Recognition of a STAS domain by a nanobody

A surface built from helix, strand and loop poses several chemical problems at once. Hydrocarbon side chains lie beside charged ones and exposed peptide groups, and a partner that covers one may strip water from its neighbours. The site considered here, on a STAS domain-containing protein from Roseateles, is such a surface, and the binder is a nanobody (VHH). All structures and binding outcomes described are computed, and none is measured.

The target sequence is: MAETNAELFSLTMGPEMTISQAADIHGLLLETVGRLNGGLSLDLSAVSDFDSTGIQLLLATHKTMQERAAEFRLHEPSKVVLSALQCYGLDANLQSLGQASASED

The starting nanobody is: EVQLVESGGGLVQPGGSLRLSCAASGFTSNYYYESWVRQAPGKGLEWVATIVSFGGPLDYVDSVKGRFTISRDNAKKSLYLQMNSLRAEDTAVYYCARSFSLKNPFEYRGQGTLVTVSS

Computed backbone of the complex, before any changes:
């Protein structure tokens, strides 16, 4: 397939992805994903406050993109995001999706 | 306390360009959508384009794809609509709008700015 460029819709998250904003973030992500015809790239470079709610939001988004057979990448996760992914033992699943979007990160 | 103020409208010839601006004030930083909507003379509101806060453009109405670009300067809290290759059917009052759901994109809107495309 020489033509189709895997152009991903980029959404910059942050600065907070925490329990206090869970409903707003979840609603925004669900509606945004529902409008996409292609894949999604979440830019996590500006995320400075991130907790287990953030993890749950990333997992829910990943599951939705898998169900749509669409590409999902985490672009440039910040230090707090990376630390949380490692803490919850999820770095292999979510980070492997991000490896294609970052040149070795 | 929430205010949205549009500017940049005017009279332009077919094929021309205009850049609309929207200044927002009274908002705290949260996740939301911003949209441009327009109302042609004698018609209802038509959604034009939506951008996600701190994200890129989400979608455009088919009639403006490739001609209009929605963008945002988060530091200035300003929303923009770059309109190229304007056509007579683009004539309308343009409103910027903010919402917390795509189901109600007109939740908050400004006073509008008139764009007239005429030779």
């Amino acid at each position: 397939m020489a033509e189709t460029n895997a152009e991903l819709f980029s959404l910059t998250m942050g600065p907070e992805m925490t329990i206090s904003q869970a409903a707003d973030i979840h609603g925004l992500l669900l509606e945004t994903v529902g409008r996409l015809n292609g894949g999604l790239s979440l830019d996590l470079s500006a995320v400075s406050d991130f907790d287990s709610t953030g993890i749950q939001l990333l997992l829910a988004t990943h599951k939705t993109m898998q169900e749509r057979a669409a590409e999902f990448r985490l672009h440039e996760p910040s230090k707090v995001v990376l630390s949380a992914l490692q803490c919850y033992g999820l770095d292999a699943n979510l980070q492997s999706l991000g490896q294609a979007s970052a040149s070795e990160d | 306390e929430v205010q949205l103020v549009e500017s940049g409208g005017g009279l332009v010839q077919p094929g021309g360009s205009l850049r609309l601006s929207c200044a927002a004030s009274g908002f705290t930083s949260n996740y939301y959508y911003e949209s441009w909507v327009r109302q042609a003379p004698g018609k209802g509101l038509e959604w034009v384009a939506t951008i996600v806060s701190f994200g890129g453009p989400l979608d455009y109405v088919d009639s403006v794809k490739g001609r209009f670009t929605i963008s945002r300067d988060n530091a200035k809290k300003s929303l923009y609509l770059q309109m190229n290759s304007l056509r007579a059917e683009d004539t309308a009052v343009y409103y910027c709008a903010r919402s917390f759901s795509l189901k109600n994109p007109f939740e908050y809107r400004g006073q509008g700015t008139l764009v007239t495309v005429s030779s």

Residues are numbered sequentially along each chain, not by an antibody convention. Each variant is made from, and compared with, the best design so far, called the incumbent.

The first variant is Phe54Ser, in the binder's CDR2 loop, where the phenylalanine makes a backbone-to-backbone hydrogen bond with target Thr12. The nanobody with Phe54Ser is predicted to be a weaker binder than the incumbent. It finds no reliable pose, so the contacts cannot explain the loss, and Phe54 stays.

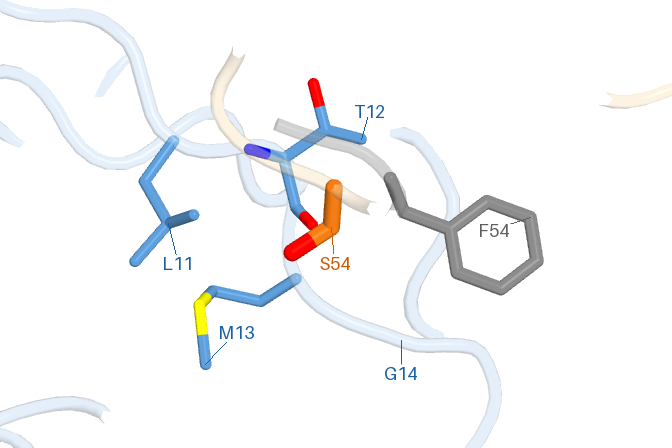
Phe54Ser is laid onto the earlier design's pose, with the old side chain gray, the new one orange and target Leu11, Thr12, Met13 and Gly14 blue. Throughout, dashed lines are the polar contacts of just the one model drawn; the discussion ignores those that don't recur across predictions.

Leu58Phe alters a CDR2 leucine that lies against target Arg35. The computed verdict is reduced binding, and leucine is retained. The placement of this variant is also uncertain. A rigid ring may be harder to accommodate than leucine, but there are no dependable contacts to confirm it.

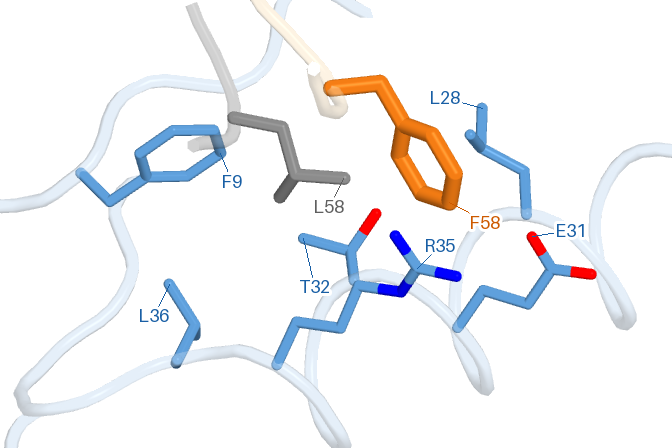
Leu58Phe is shown with target Phe9, Leu28, Glu31, Thr32, Arg35 and Leu36.

Phe100Lys replaces a CDR3 ring that only grazes target Glu31. The model indicates a stronger interface, and this variant becomes the incumbent. Lys100 rests against target Asp24 and forms a salt bridge with it, so the gain probably comes from exchanging an underused ring for a complementary charge. Elsewhere, binder Asn30 gains a hydrogen bond to the backbone of target Gly14, binder Val52 reaches target Phe9, and binder Tyr33 loses its hydrogen bond to target Glu31.

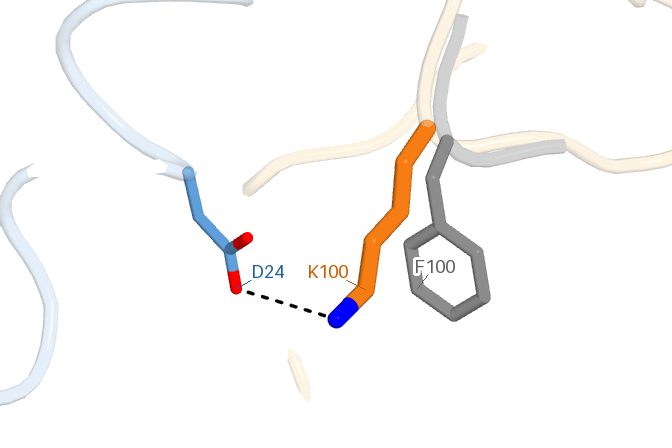
Phe100Lys is shown with target Asp24.

Gly56Phe places a ring on a CDR2 residue that scarcely meets target Phe9 and Ser10. Computationally, the variant binds far less favorably than the incumbent and is set aside. Phe56 packs against both residues, but binder Phe54 now merely leans on target Thr12, without their backbone hydrogen bond. The added contact seems to come at the price of displacing the loop.

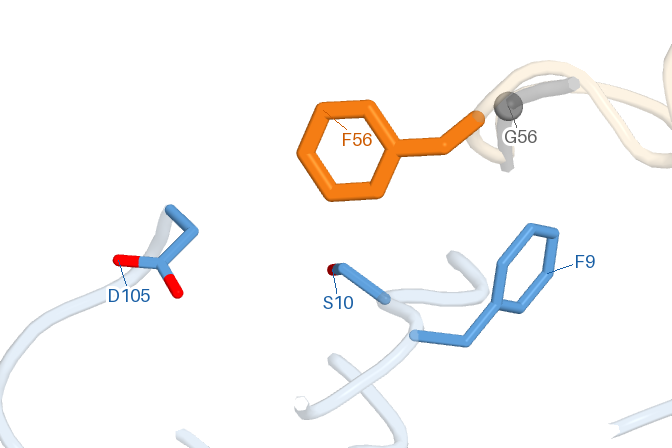
Gly56Phe is shown with target Phe9, Ser10 and Asp105.

Val52Met lengthens a CDR2 side chain nestled among target Phe9, Leu11 and Leu28. The calculation suggests much poorer binding, and valine remains. No trustworthy pose emerges. One plausible reading is that this hydrophobic patch has room for a short, branched group and little more.

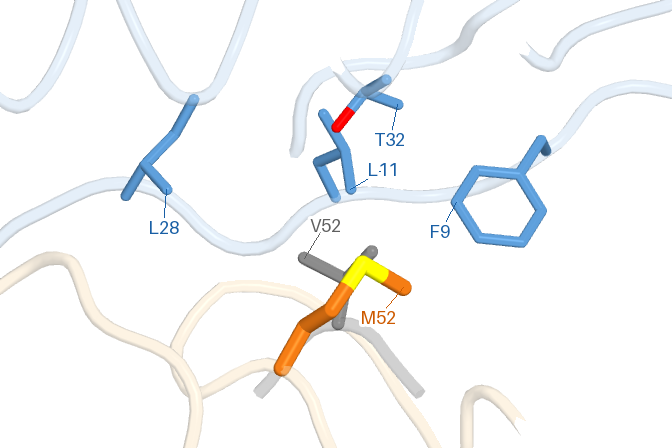
Val52Met is shown with target Phe9, Leu11, Leu28 and Thr32.

Tyr33Phe removes a hydroxyl from CDR1. The tyrosine touches target Leu28 and hydrogen-bonds to the backbones of Leu28 and Thr32, as well as to the Thr32 side chain. The prediction is enhanced binding, and the mutation joins Lys100 in the incumbent. Phe33 lies against target Leu28 and Glu31, while binder Asp59 loses a salt bridge to target Arg35 and binder Leu102 stops packing against Glu31. The hydroxyl's bonds may not have repaid the cost of removing it from water.

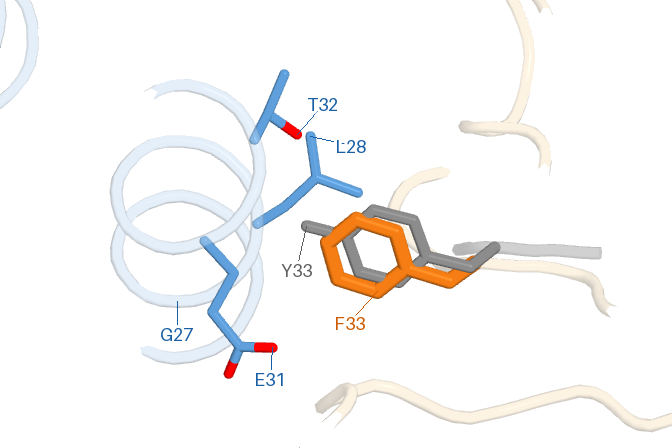
Tyr33Phe is shown with target Gly27, Leu28, Glu31 and Thr32.

Phe54Gly deletes the side chain from the residue whose backbone pairs with target Thr12. The nanobody with Phe54Gly is predicted to be a stronger binder, and it becomes the incumbent. Gly54 preserves the pairing and adds a further backbone hydrogen bond to Thr12, although binder Asn30 loses its bond to target Gly14. Glycine's conformational freedom probably lets the main chain fit more closely.

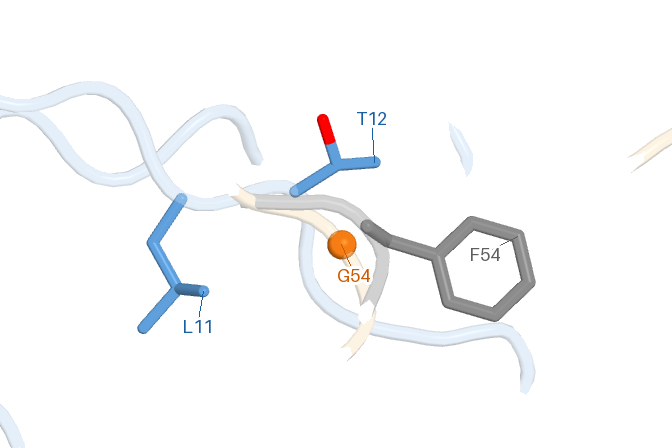
Phe54Gly is shown with target Leu11 and Thr12.

Asn30Thr changes a CDR1 residue that now rests on target Pro15. The computed verdict is essentially unchanged binding, and the incumbent stands. Thr30 only brushes target Gly14 and Gln21, which suggests that the proline contact contributes little.

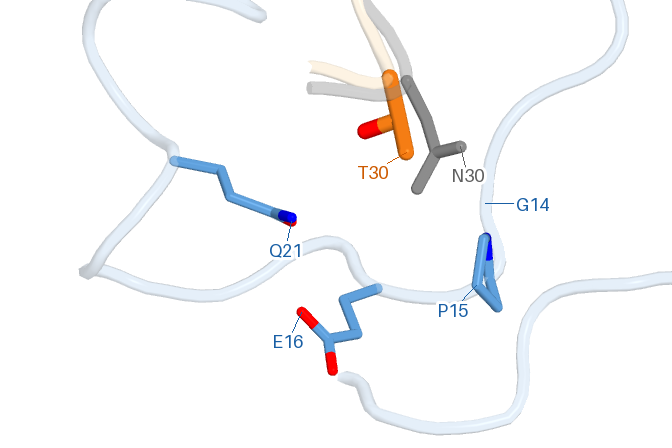
Asn30Thr is shown with target Gly14, Pro15, Glu16 and Gln21.

Gly54Ala adds a methyl group to the glycine that hydrogen-bonds to target Thr12. The model indicates a greatly weakened interface, so glycine is kept. Ala54 retains the backbone pairing but loses the additional bond to Thr12. Even a minimal side chain appears to interfere with the geometry that glycine allows.

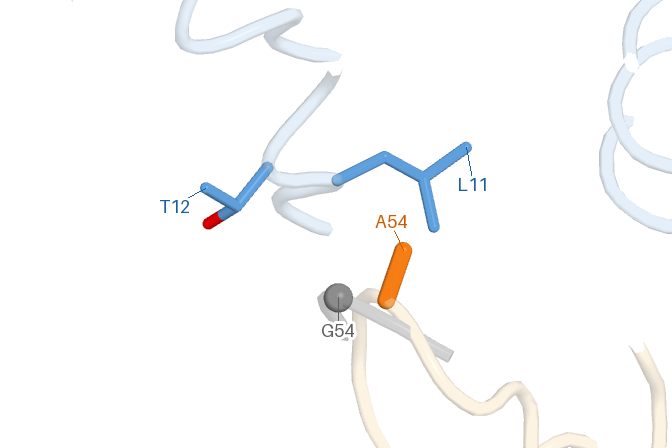
Gly54Ala is shown with target Leu11 and Thr12.

Phe33His puts a smaller, polar ring where phenylalanine covers target Leu28 and Glu31. Computationally, this variant compares very unfavorably with the incumbent and is dropped. His33 touches Glu31 but leaves Leu28, and binder Ser101 and Leu102 both lose their hydrogen bonds to Glu31. A new contact between binder Leu58 and target Arg35 does not compensate. The phenyl ring may both cover the leucine and help to position the glutamate for CDR3.

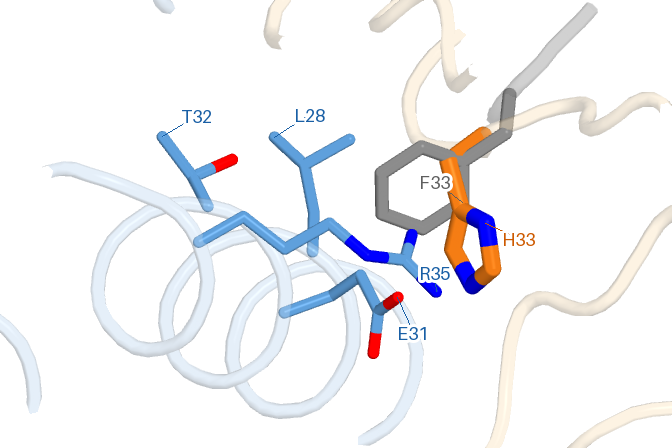
Phe33His is shown with target Leu28, Glu31, Thr32 and Arg35.

Asn30Leu exchanges the amide beside target Pro15 for a hydrocarbon of similar size. The calculation suggests about the same binding, and asparagine stays. Leu30 contacts target Pro15 and Glu16, and binder Leu58 gains target Thr32 and Arg35, while binder Tyr31 no longer packs against target Gly14. These shifts seem either to be minor or to cancel.

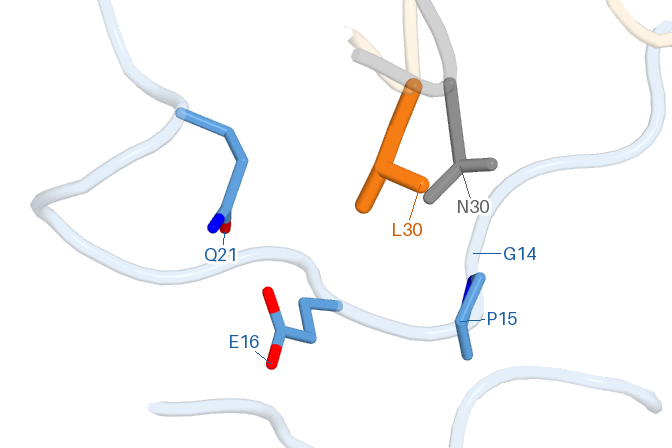
Asn30Leu is shown with target Gly14, Pro15, Glu16 and Gln21.

Lys103Glu reverses the charge of a CDR3 residue in marginal contact with target Glu31. The prediction is no appreciable effect on binding, and the mutation is not carried forward. Glu103 is just as loosely associated with Glu31, so either charge is presumably screened by water.

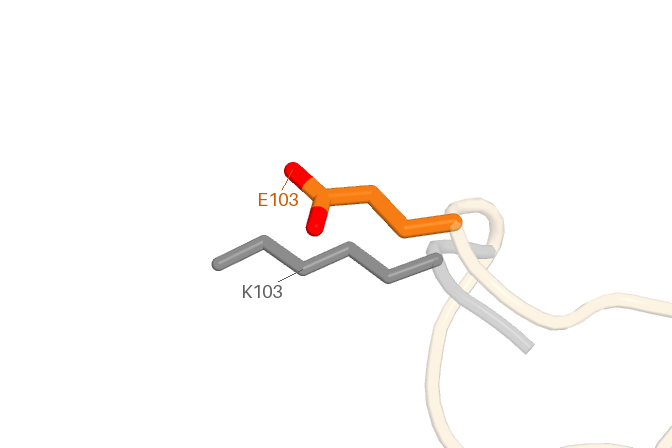
Lys103Glu is shown with no target residue close enough to be drawn.

Phe33Ile substitutes a branched aliphatic group for the ring on target Leu28 and Glu31. The nanobody with Phe33Ile is predicted to be a weaker binder, and phenylalanine remains. Ile33 still touches both residues, but binder Val52 parts from target Leu11 and binder Ser101 loses its bond to Glu31. Binder Trp47 and Leu58 gain contact with target Arg35, and Leu58 with Thr32 as well. Hydrophobicity alone appears insufficient, perhaps because the flat ring seats the neighbouring loops better.

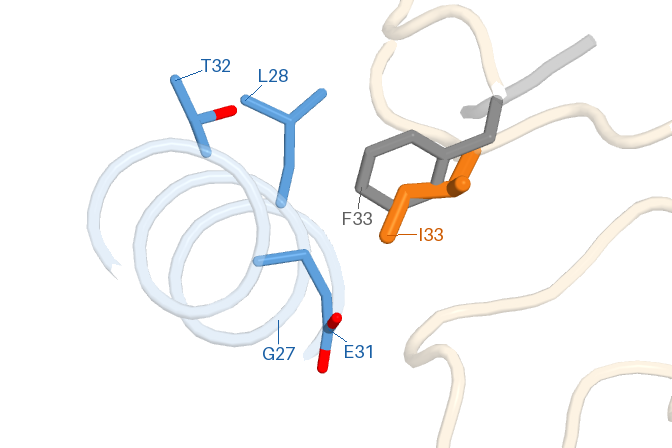
Phe33Ile is shown with target Gly27, Leu28, Glu31 and Thr32.

Tyr31Lys replaces a CDR1 tyrosine that contacts target Met13, Gly14, Gln21, Asp24, Ile25 and Leu28 and hydrogen-bonds to the backbones of Gly14 and Glu16. The computed verdict is sharply reduced binding, and tyrosine is retained. Lys31 keeps only the Gly14 bond and contact with Asp24 and Ile25. Binder Asn30 regains its bond to Gly14, but binder Lys100 no longer packs against Asp24. A slender, charged chain probably cannot fill the space between loop and helix as the phenol does.

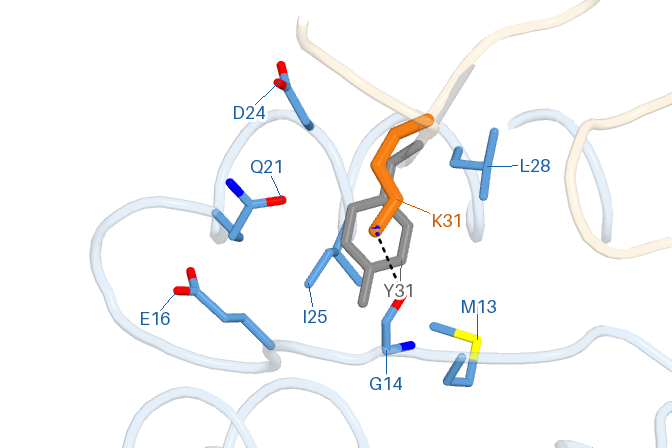
Tyr31Lys is shown with target Met13, Gly14, Glu16, Gln21, Asp24, Ile25 and Leu28.

Ser29Gln extends a CDR1 side chain that just reaches target Asp24. The model indicates an interface of much the same strength, and the incumbent is unchanged. Gln29 makes no persistent contact with the target, consistent with a position at the rim of the site.

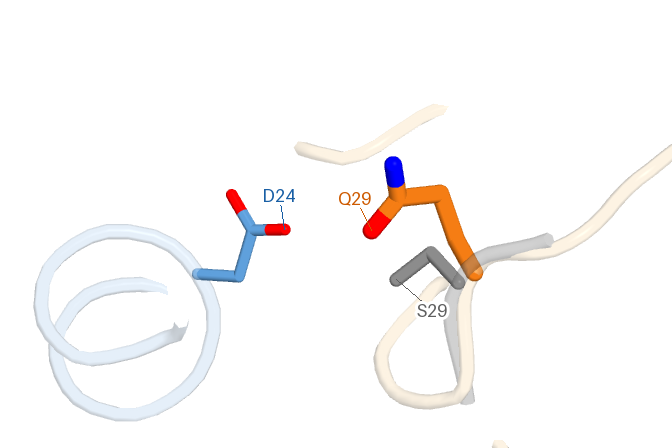
Ser29Gln is shown with target Asp24.

Leu58Trp enlarges the CDR2 leucine, which in the present incumbent lies against target Phe9. Computationally, the variant binds far less favorably, and leucine stays. Trp58 spans target Phe9, Glu31, Thr32 and Arg35, and binder Asn30 gains a hydrogen bond to target Gln21. These added contacts do not explain the loss. Together with the phenylalanine variant, the result suggests that aromatic bulk fits poorly here.

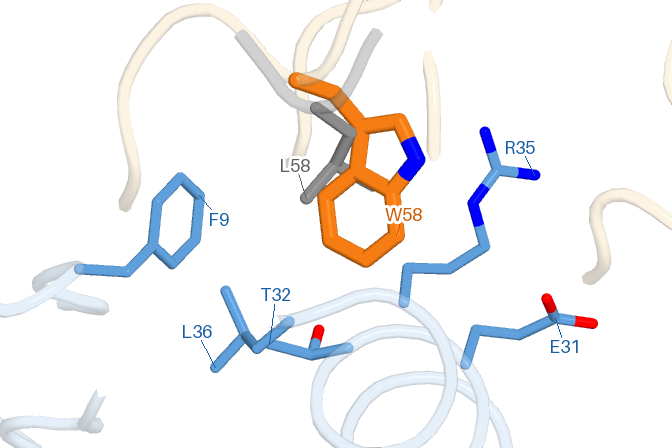
Leu58Trp is shown with target Phe9, Glu31, Thr32, Arg35 and Leu36.

Gly54His introduces an imidazole at the glycine bonded to target Thr12. The calculation suggests poorer binding, and glycine is kept. His54 preserves the backbone pairing without the additional Thr12 bond, while binder Asn30 recovers its bond to target Gly14. Because histidine costs less than alanine, the likely difficulty is the presence of a side chain more than its size.

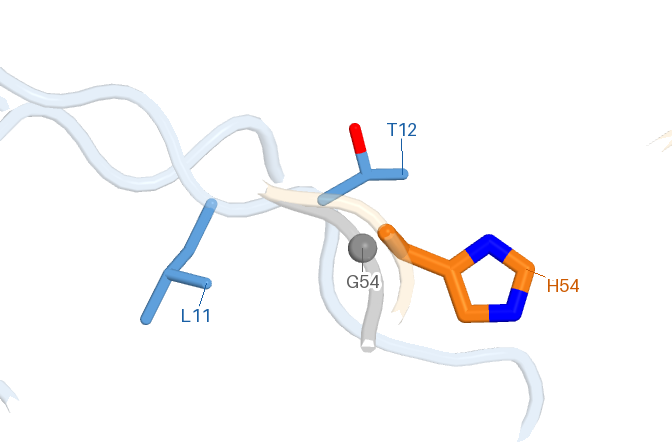
Gly54His is shown with target Leu11 and Thr12.

The best design of the series carries Tyr33Phe/Phe54Gly/Phe100Lys. It is predicted to bind far better than the starting nanobody, and its interface is modelled with confidence.

Its sequence is: EVQLVESGGGLVQPGGSLRLSCAASGFTSNYYFESWVRQAPGKGLEWVATIVSGGGPLDYVDSVKGRFTISRDNAKKSLYLQMNSLRAEDTAVYYCARSKSLKNPFEYRGQGTLVTVSS

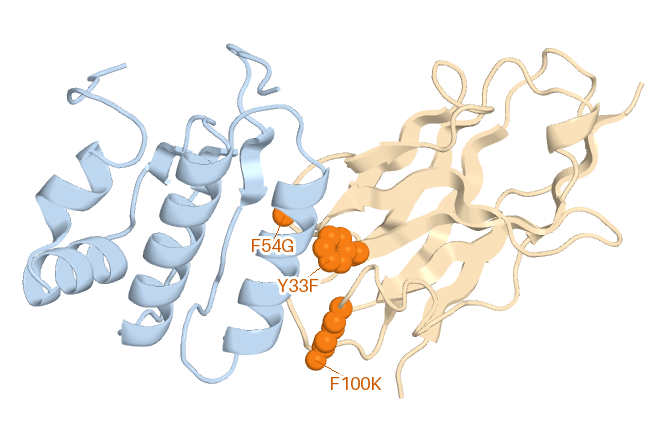
The final complex is shown with the target pale blue, the binder pale orange and the Tyr33Phe/Phe54Gly/Phe100Lys positions as orange spheres.

For this target, the predictions favor a closely fitted hydrophobic centre flanked by specific polar bonds. Three binder residues converge on target Leu28: a tyrosine at 31 that also bonds to the backbone of target Gly14 and Glu16, a nonpolar aromatic ring at 33, and a compact valine at 52 that also meets target Phe9 and Leu11. Around them, the preferred binder has glycine at 54 for main-chain bonding to target Thr12, leucine at 58, and lysine at 100 opposite target Asp24. Binder Ser101 and the backbone of Leu102 hydrogen-bond to target Glu31 and appear worth preserving, although neither position is varied directly.

Binder positions 29, 30 and 103 tolerate the substitutions examined, with no expected gain. The predictions disfavor a side chain at 54, aromatic bulk at 56 or 58, a longer chain at 52, lysine at 31, and a polar ring or branched aliphatic group at 33. In these models, touching more of the target is no assurance of stronger binding, especially when the added bulk disturbs an existing backbone hydrogen bond.